# An antibody Fv against a bacterial four-helix bundle

The starting design is an antibody Fv of 234 residues, and it has no reliably defined position on its target, a bacterial four-helix bundle protein.

Target: MRTEKSIVYKKAFDFSVRIVNLHKYLSDEKREYTLGKQVLRSGTSIGANIREGLEGQSRKDFVAKLSIALKEAAETEYWLELLNATEILEERIAKSLLTDVKEIIEILNSIIKTTRNSVDSK

Starting design: VH: EVQLVQSGAEVKKPGESLKISCKGSGYSFSWYYIGWVRQMPGKGLEWMGYIYPKNSETRYSEKFKVQVTISADKSISTAYLQWSSLKASDTAMYYCARAKKSLYVPSAFDVWGQGTLVTVSS VL: DIVMTQTPLSLSVTPGQPASISCRSSQSVFRSSRYNLLHWYLQKPGQSPQLLIYEASNRFSGVPDRFSGSGSGTDFTLKISRVEAEDVGVYYCMQSGQEPLTFGQGTKVEIK

Co-folded model of the target and the binder:
């Protein structure tokens, strides 16, 4: 649990760095400012909500924050798919980012499931 | 600690096959590129290619594309460089190195293996 | 292919004196001017290369603050403010912004 939480936070932070770079790319190379802002917000919110959950004082608050992170990850998937479908973002870039966010989603789902199933509610 | 440990030195004859390995530890192996870099005796560094183990995305320098195969087994955190038929001109030091993904391509190689010396002679 | 050209190819430096190494690319190393995938490595005698500076100007963890990187676009510089004996080796720049990834020829730095 603690090791898995540390891993997902680090992955989400590294992903956020890539999302910031995506925003720079969309602005400078594609002149896409509107959708770039949306993906920036959702993509960087994943790690922020995980961090808030890790600092929480109850298991209930932890699950709530990670559930928000999961929603932000799903929204990020949507923006990446939309950007690729409209040919604003190349398939290589979109696929690379989608691979990473899908792994984060898998880890978040696992942690939430494990935490809800815990017999020790401390 | 983050480490890349390569297989030992090899002495081979022309026409023989060879597969050398690079095992990662202390980090999430599948989330980092593994690149292979050749250094011929007394020469500089040459990028041969890389693999992103998460999805097996592999890229090659055109010079090496038909000469070597890059692969990975993420279940044992190991990347491979393989020749089907060695030549005397393949005599060199071969390094593996990892890199974070910067948007969709590698950033710097931040951790390097110790190198594998391959000697090909009659 | 992006050709990375280092100057000088060899440098002899008195201990405690500054050193400067130039790296020029045949074209921009990334699509965005705010995003330079240009990196510097040191290969000490008999050792694997080690990362010094990543993305033009960021010092890698554990690298002494006498090392600094600057530049953008096609022109990049590595500076050593006071060369020490442990800084001897071959310095390489590398771009990772476009495939194939390419290194400069190397700059051999020696003491005295």

All structures and binding effects described here are predicted, not measured. Numbering runs sequentially along each chain rather than by an antibody convention. Binder residues are marked VH or VL, and unmarked residues belong to the target. Each candidate is made from the working design, the best so far, and compared with it.

## The VH loops and the VL rim

The first candidate changes K to Y at VH position 54, in CDR-H2, and V to N at VH position 105, in CDR-H3. Without a settled pose, neither old residue has assignable contacts. For this binder, the pair is predicted to help binding, and the candidate becomes the working design. VH Y54 lies against T99 and E103 and hydrogen-bonds to E106, while VH N105 hydrogen-bonds to R92. Tyrosine plausibly suits this helix by combining a broad ring with a polar tip, though either mutation could supply the gain.

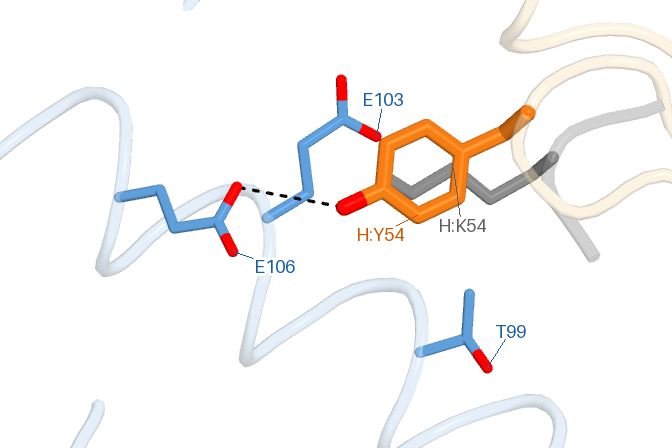
K to Y at VH position 54, with the old side chain in gray, the new one in orange, and target residues T99, E103 and E106 in blue. In every panel, a dashed line is a polar contact in that particular model; the text follows the consensus of the predictions, so the two can differ.

The next candidate changes S to Y at VL position 32, in CDR-L1, and E to D at VL position 99, in CDR-L3. The serine hydrogen-bonds to D28 and has a backbone hydrogen bond with E29; the glutamate forms a salt bridge with R92. This variant is expected to bind far less strongly. It has no dependable pose, so the cause is uncertain: tyrosine may crowd the rim, or the shorter aspartate may fail to reach R92.

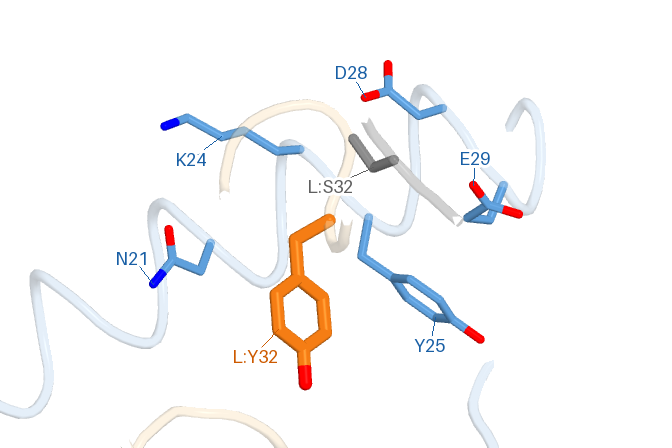
S to Y at VL position 32, laid onto the working design's pose near Y25, D28 and E29.

## CDR-H3 and the aromatic contacts

Another candidate changes N to P at VH position 105, where the asparagine hydrogen-bonds to R92. Applied to this binder, the mutation yields a much tighter predicted complex and is carried forward. The pose shifts, and VH P105 rests on S96 with a backbone hydrogen bond to R92. In CDR-H1, VH S28 and VH S30 gain hydrogen bonds to K11 and E103 respectively, and VH W31 exchanges contact with I7 for contact with D100. R92 loses a hydrogen bond with VH Y50 but also escapes the nearby positive charge of VH R59. Proline restricts the backbone and may hold CDR-H3 in a shape that seats the other loops better.

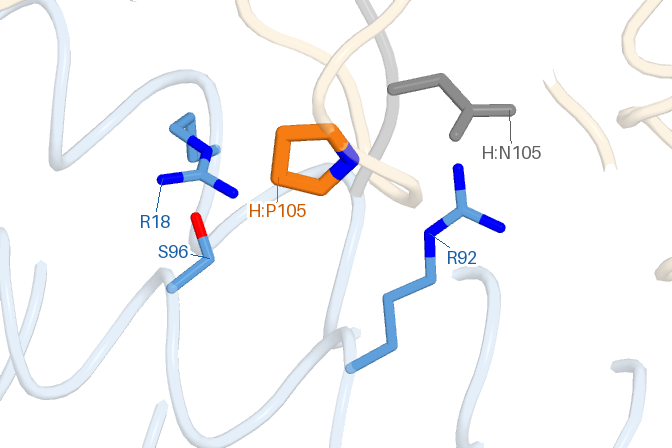
N to P at VH position 105, with R18, R92 and S96.

Two aromatic residues then change together: W to S at VH position 31 and Y to S at VH position 104. The tryptophan covers K11, D100, E103 and I104. The tyrosine, in CDR-H3, lies against R92 and I93, hydrogen-bonds to E90 and has a backbone hydrogen bond with R92. With both serines in place, the binder is predicted to underperform the working design by a wide margin. No clear pose remains, probably because small side chains cannot replace so much packing surface.

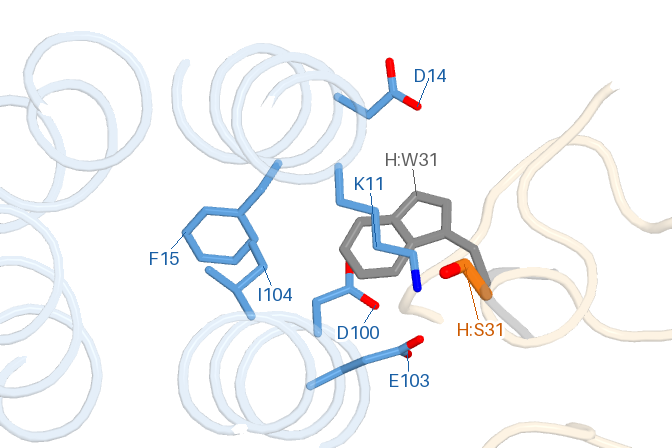
W to S at VH position 31, laid onto the working design's pose among K11, D14, D100, E103 and I104.

## The acidic patch at D100 and E103

The mutation Y to F at VH position 52 removes the hydroxyl from a CDR-H2 residue that touches T99 and hydrogen-bonds to D100. It greatly weakens predicted binding. The Fv no longer settles in a definite position. Since the ring is retained, the hydroxyl's bond to D100 is probably an important anchor.

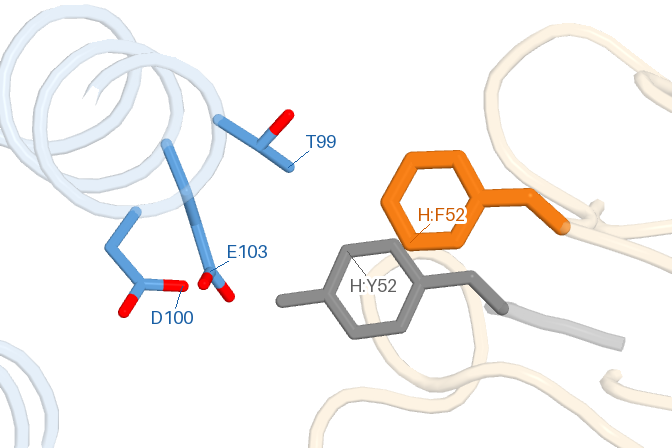
Y to F at VH position 52, with T99, D100 and E103.

Next comes S to Q at VH position 30, where the serine hydrogen-bonds to E103. Swap in glutamine and the design ends up a far weaker binder in the prediction, with its placement uncertain. Glutamine can also donate hydrogen bonds, but it may be too long and flexible for a partner so close.

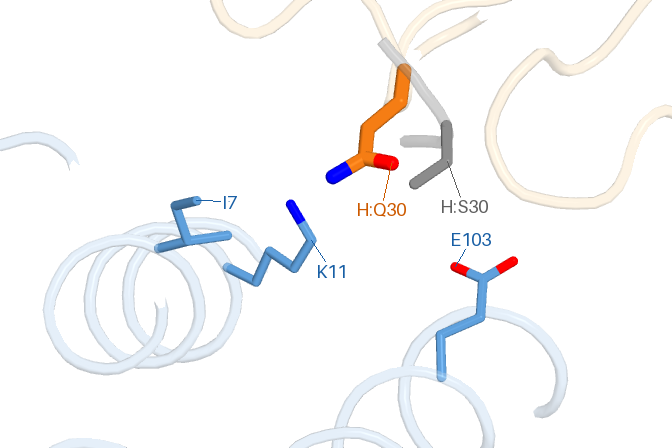
S to Q at VH position 30, with I7, K11 and E103.

The following candidate replaces the same partner of E103 through S to T at VH position 30. It also changes F to R at VL position 30, a CDR-L1 site with no persistent target contact. For this binder, the combination helps computed binding, and both mutations join the working design. VH T30 keeps the bond to E103, VH W31 gains one to D14, and VL R30 makes no lasting contact either. Threonine holds its hydroxyl at serine's reach, unlike the longer polar arm of glutamine, and its branch may steady the loop. An indirect contribution from the arginine remains possible.

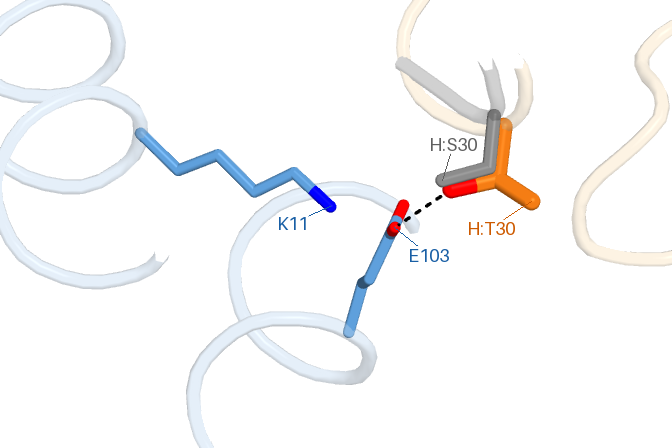
S to T at VH position 30, with K11 and E103.

## CDR-L1 and CDR-H1

One candidate combines S to G at VL position 32 with S to R at VL position 96. The first serine now rests against Y25 and E29, and the second, in CDR-L3, has a backbone hydrogen bond with R92. The variant is predicted to bind much less strongly. VL G32 only grazes E29, and VL R96 has no stable contact. R92 loses its contacts with VL G97 and its packing with VH Y104, and returns to VH Y50 and the positive VH R59. The added arginine may displace R92 through bulk or charge, although glycine could also loosen CDR-L1.

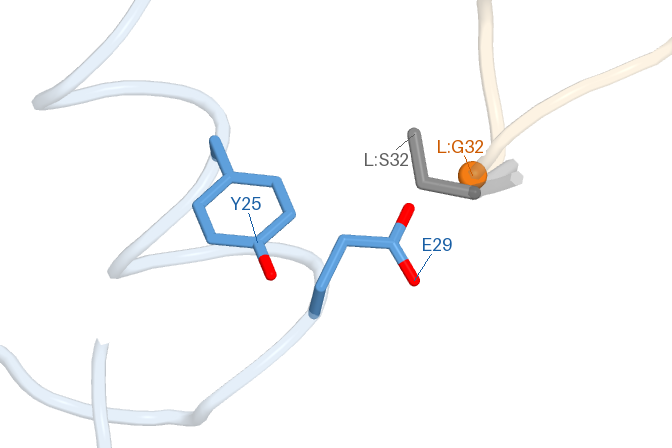
S to G at VL position 32, with Y25 and E29.

Another pairs W to S at VH position 31 with S to N at VH position 102. The tryptophan spans K11, D14, D100, E103 and I104, while the CDR-H3 serine has a backbone hydrogen bond with R18. Together the mutations yield a far looser modelled binder. VH S31 offers only a hydrogen bond to K11, and VH N102 keeps the backbone bond. Packing also disappears between VH Y54 and E106 and between VH Y104 and R92, suggesting a disturbance that spreads beyond the missing ring.

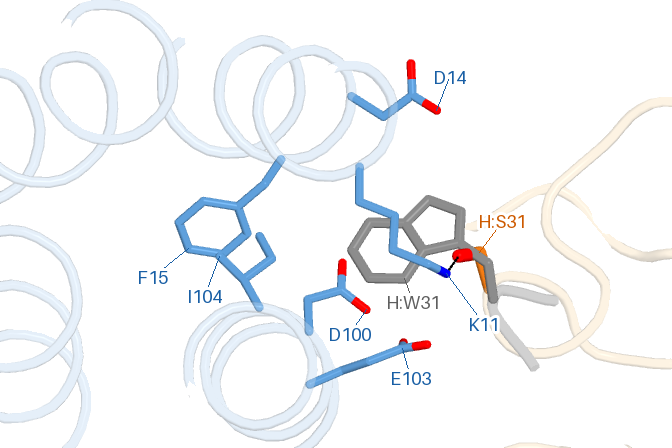
W to S at VH position 31 in the candidate also carrying VH N102, with K11, D14, D100, E103 and I104.

A single mutation, S to R at VL position 32, again replaces the serine beside Y25 and E29. With arginine in place, the binder falls far short of the working design in predicted strength. The pose shifts, VL R32 finds no consistent partner, and the CDR-H1 hydrogen bonds to K11 and D14 vanish, along with the packing of VH Y54 against E106. Nearby acidic residues are apparently not enough to accommodate arginine. A preference for a small polar side chain would fit all three replacements here, though only this one is tested alone.

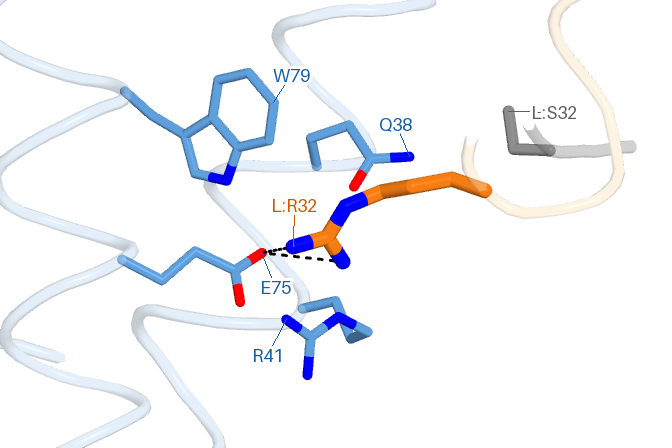
S to R at VL position 32, with the earlier binder laid onto the new pose and Q38, R41, E75 and W79 drawn.

## The surroundings of R92 and K11

The next candidate changes Y to L at VH position 104 and S to G at VL position 96. Both old residues have backbone hydrogen bonds with R92, and the tyrosine also bonds to E90 and lies against R92 and I93. The pair weakens predicted binding. VL G96 preserves its backbone bond, but VH L104 retains only the contact with I93, and VH K101 stops packing against R18. New contacts from VH L103 to R18 and N21, and a salt bridge from VL R31 to E90, do not make up the difference. Loss of the tyrosine's ring and hydroxyl is a likely cause, but it is not isolated.

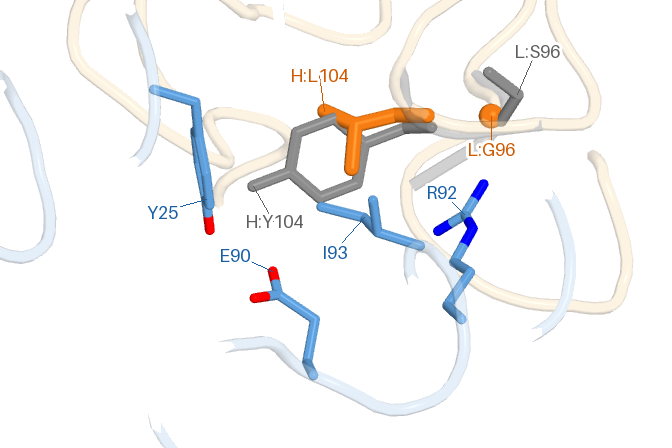
Y to L at VH position 104 and S to G at VL position 96, with Y25, E90, R92 and I93.

Now W to S at VH position 31 appears alone, replacing the ring that bridges K11 and D14 to D100, E103 and I104. Swap in serine and the design ends up a weaker predicted binder. VH S31 hydrogen-bonds to K11 and VH P106 gains a backbone bond with R92, while VH K101 loses its packing against R18. Scattered hydrogen bonds seem a poor substitute for the broad indole. The loss is smaller than in either double mutant containing this change, suggesting that the accompanying mutations carry costs of their own.

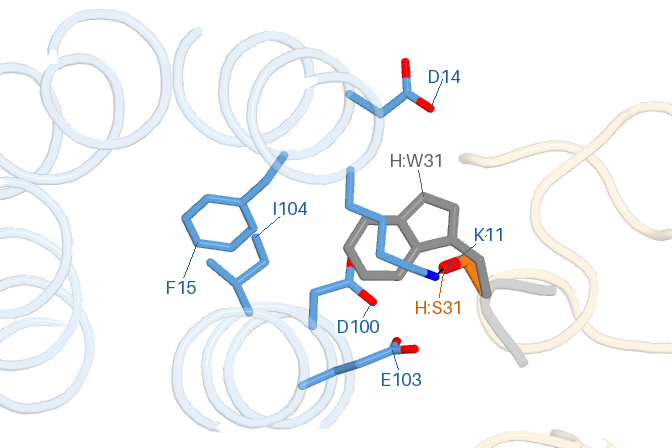
W to S at VH position 31 alone, with K11, D14, F15, D100, E103 and I104.

## The edges near N21 and I7

A further candidate changes G to N at VH position 26, in CDR-H1, and Y to H at VL position 35, in CDR-L1. The glycine has no regular target contact, and the tyrosine just brushes N21. For this binder, the pair is computed to hinder binding severely. VL H35 sits against N21, VH N26 makes no sustained contact, and VH Y54 loses its packing against E106. These small changes do not explain so large an effect.

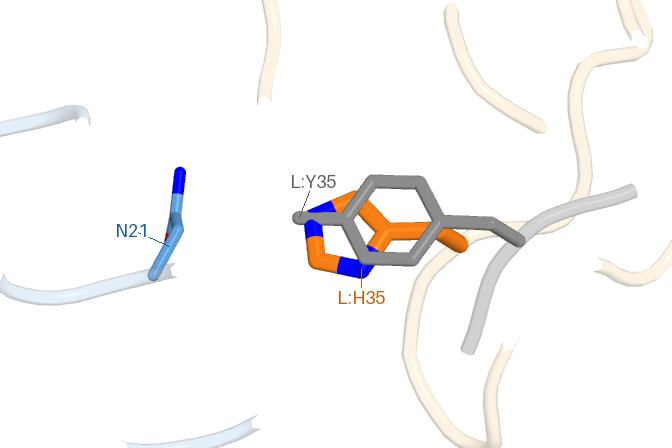
Y to H at VL position 35, with N21.

The mutation S to K at VH position 28 replaces a serine that hydrogen-bonds to K11. The variant is expected to bind far less strongly. VH K28 and VH W31 now touch I7, but the tryptophan loses its bond to D14 and its packing against D100 and E103. K11 also ends up near the like charge of VH K101. A long, positive side chain probably cannot serve as a partner for K11 and unsettles the neighbouring contacts.

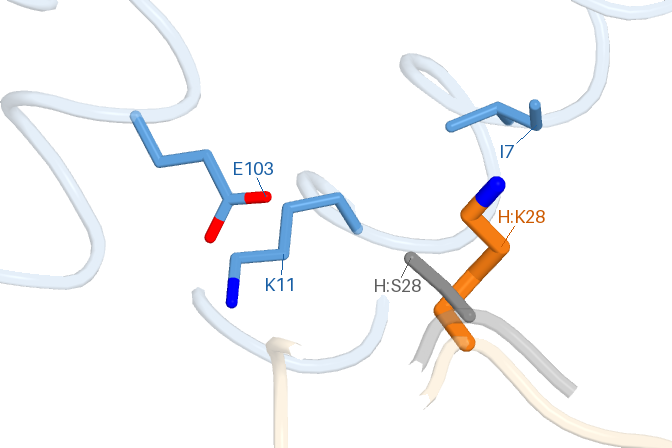
S to K at VH position 28, with I7, K11 and E103.

## The complete interface

The best design is the seventh candidate, which differs from the start by VH T30, VH Y54, VH P105 and VL R30. It is predicted to bind far better than the starting design, with a confidently modelled interface.

Final design: VH: EVQLVQSGAEVKKPGESLKISCKGSGYSFTWYYIGWVRQMPGKGLEWMGYIYPYNSETRYSEKFKVQVTISADKSISTAYLQWSSLKASDTAMYYCARAKKSLYPPSAFDVWGQGTLVTVSS VL: DIVMTQTPLSLSVTPGQPASISCRSSQSVRRSSRYNLLHWYLQKPGQSPQLLIYEASNRFSGVPDRFSGSGSGTDFTLKISRVEAEDVGVYYCMQSGQEPLTFGQGTKVEIK

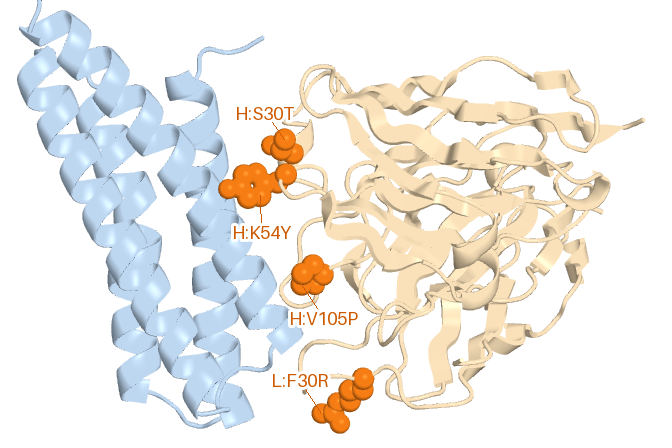
The whole final complex, with the target in pale blue, the binder in pale orange and the side chains that differ from the start as orange spheres.

The predictions favor aromatic side chains with hydrogen-bonding groups across this largely helical site. VH W31 bridges two helical stretches and bonds to D14, VH Y52 and VH Y54 present hydroxyls to D100 and E106, and VH Y104 reaches the loop residue E90. In CDR-H3 they favor proline over asparagine at VH position 105, alongside VH L103 against L22, Y25 and I93, and a salt bridge from VH K101 to D100. R92 is held by backbone hydrogen bonds with VH Y104, VH P105, VL S96 and VL G97.

At the edges, the predictions favor short polar residues: serine at VH position 28, threonine or serine at VH position 30, and serine at VL position 32, next to the bonds from VL S33 to E29 and VL R34 to D28. They disfavor long side chains at those three positions, removal of the VH W31 ring or the VH Y52 hydroxyl, and added positive charge beside K11 or, less certainly, R92.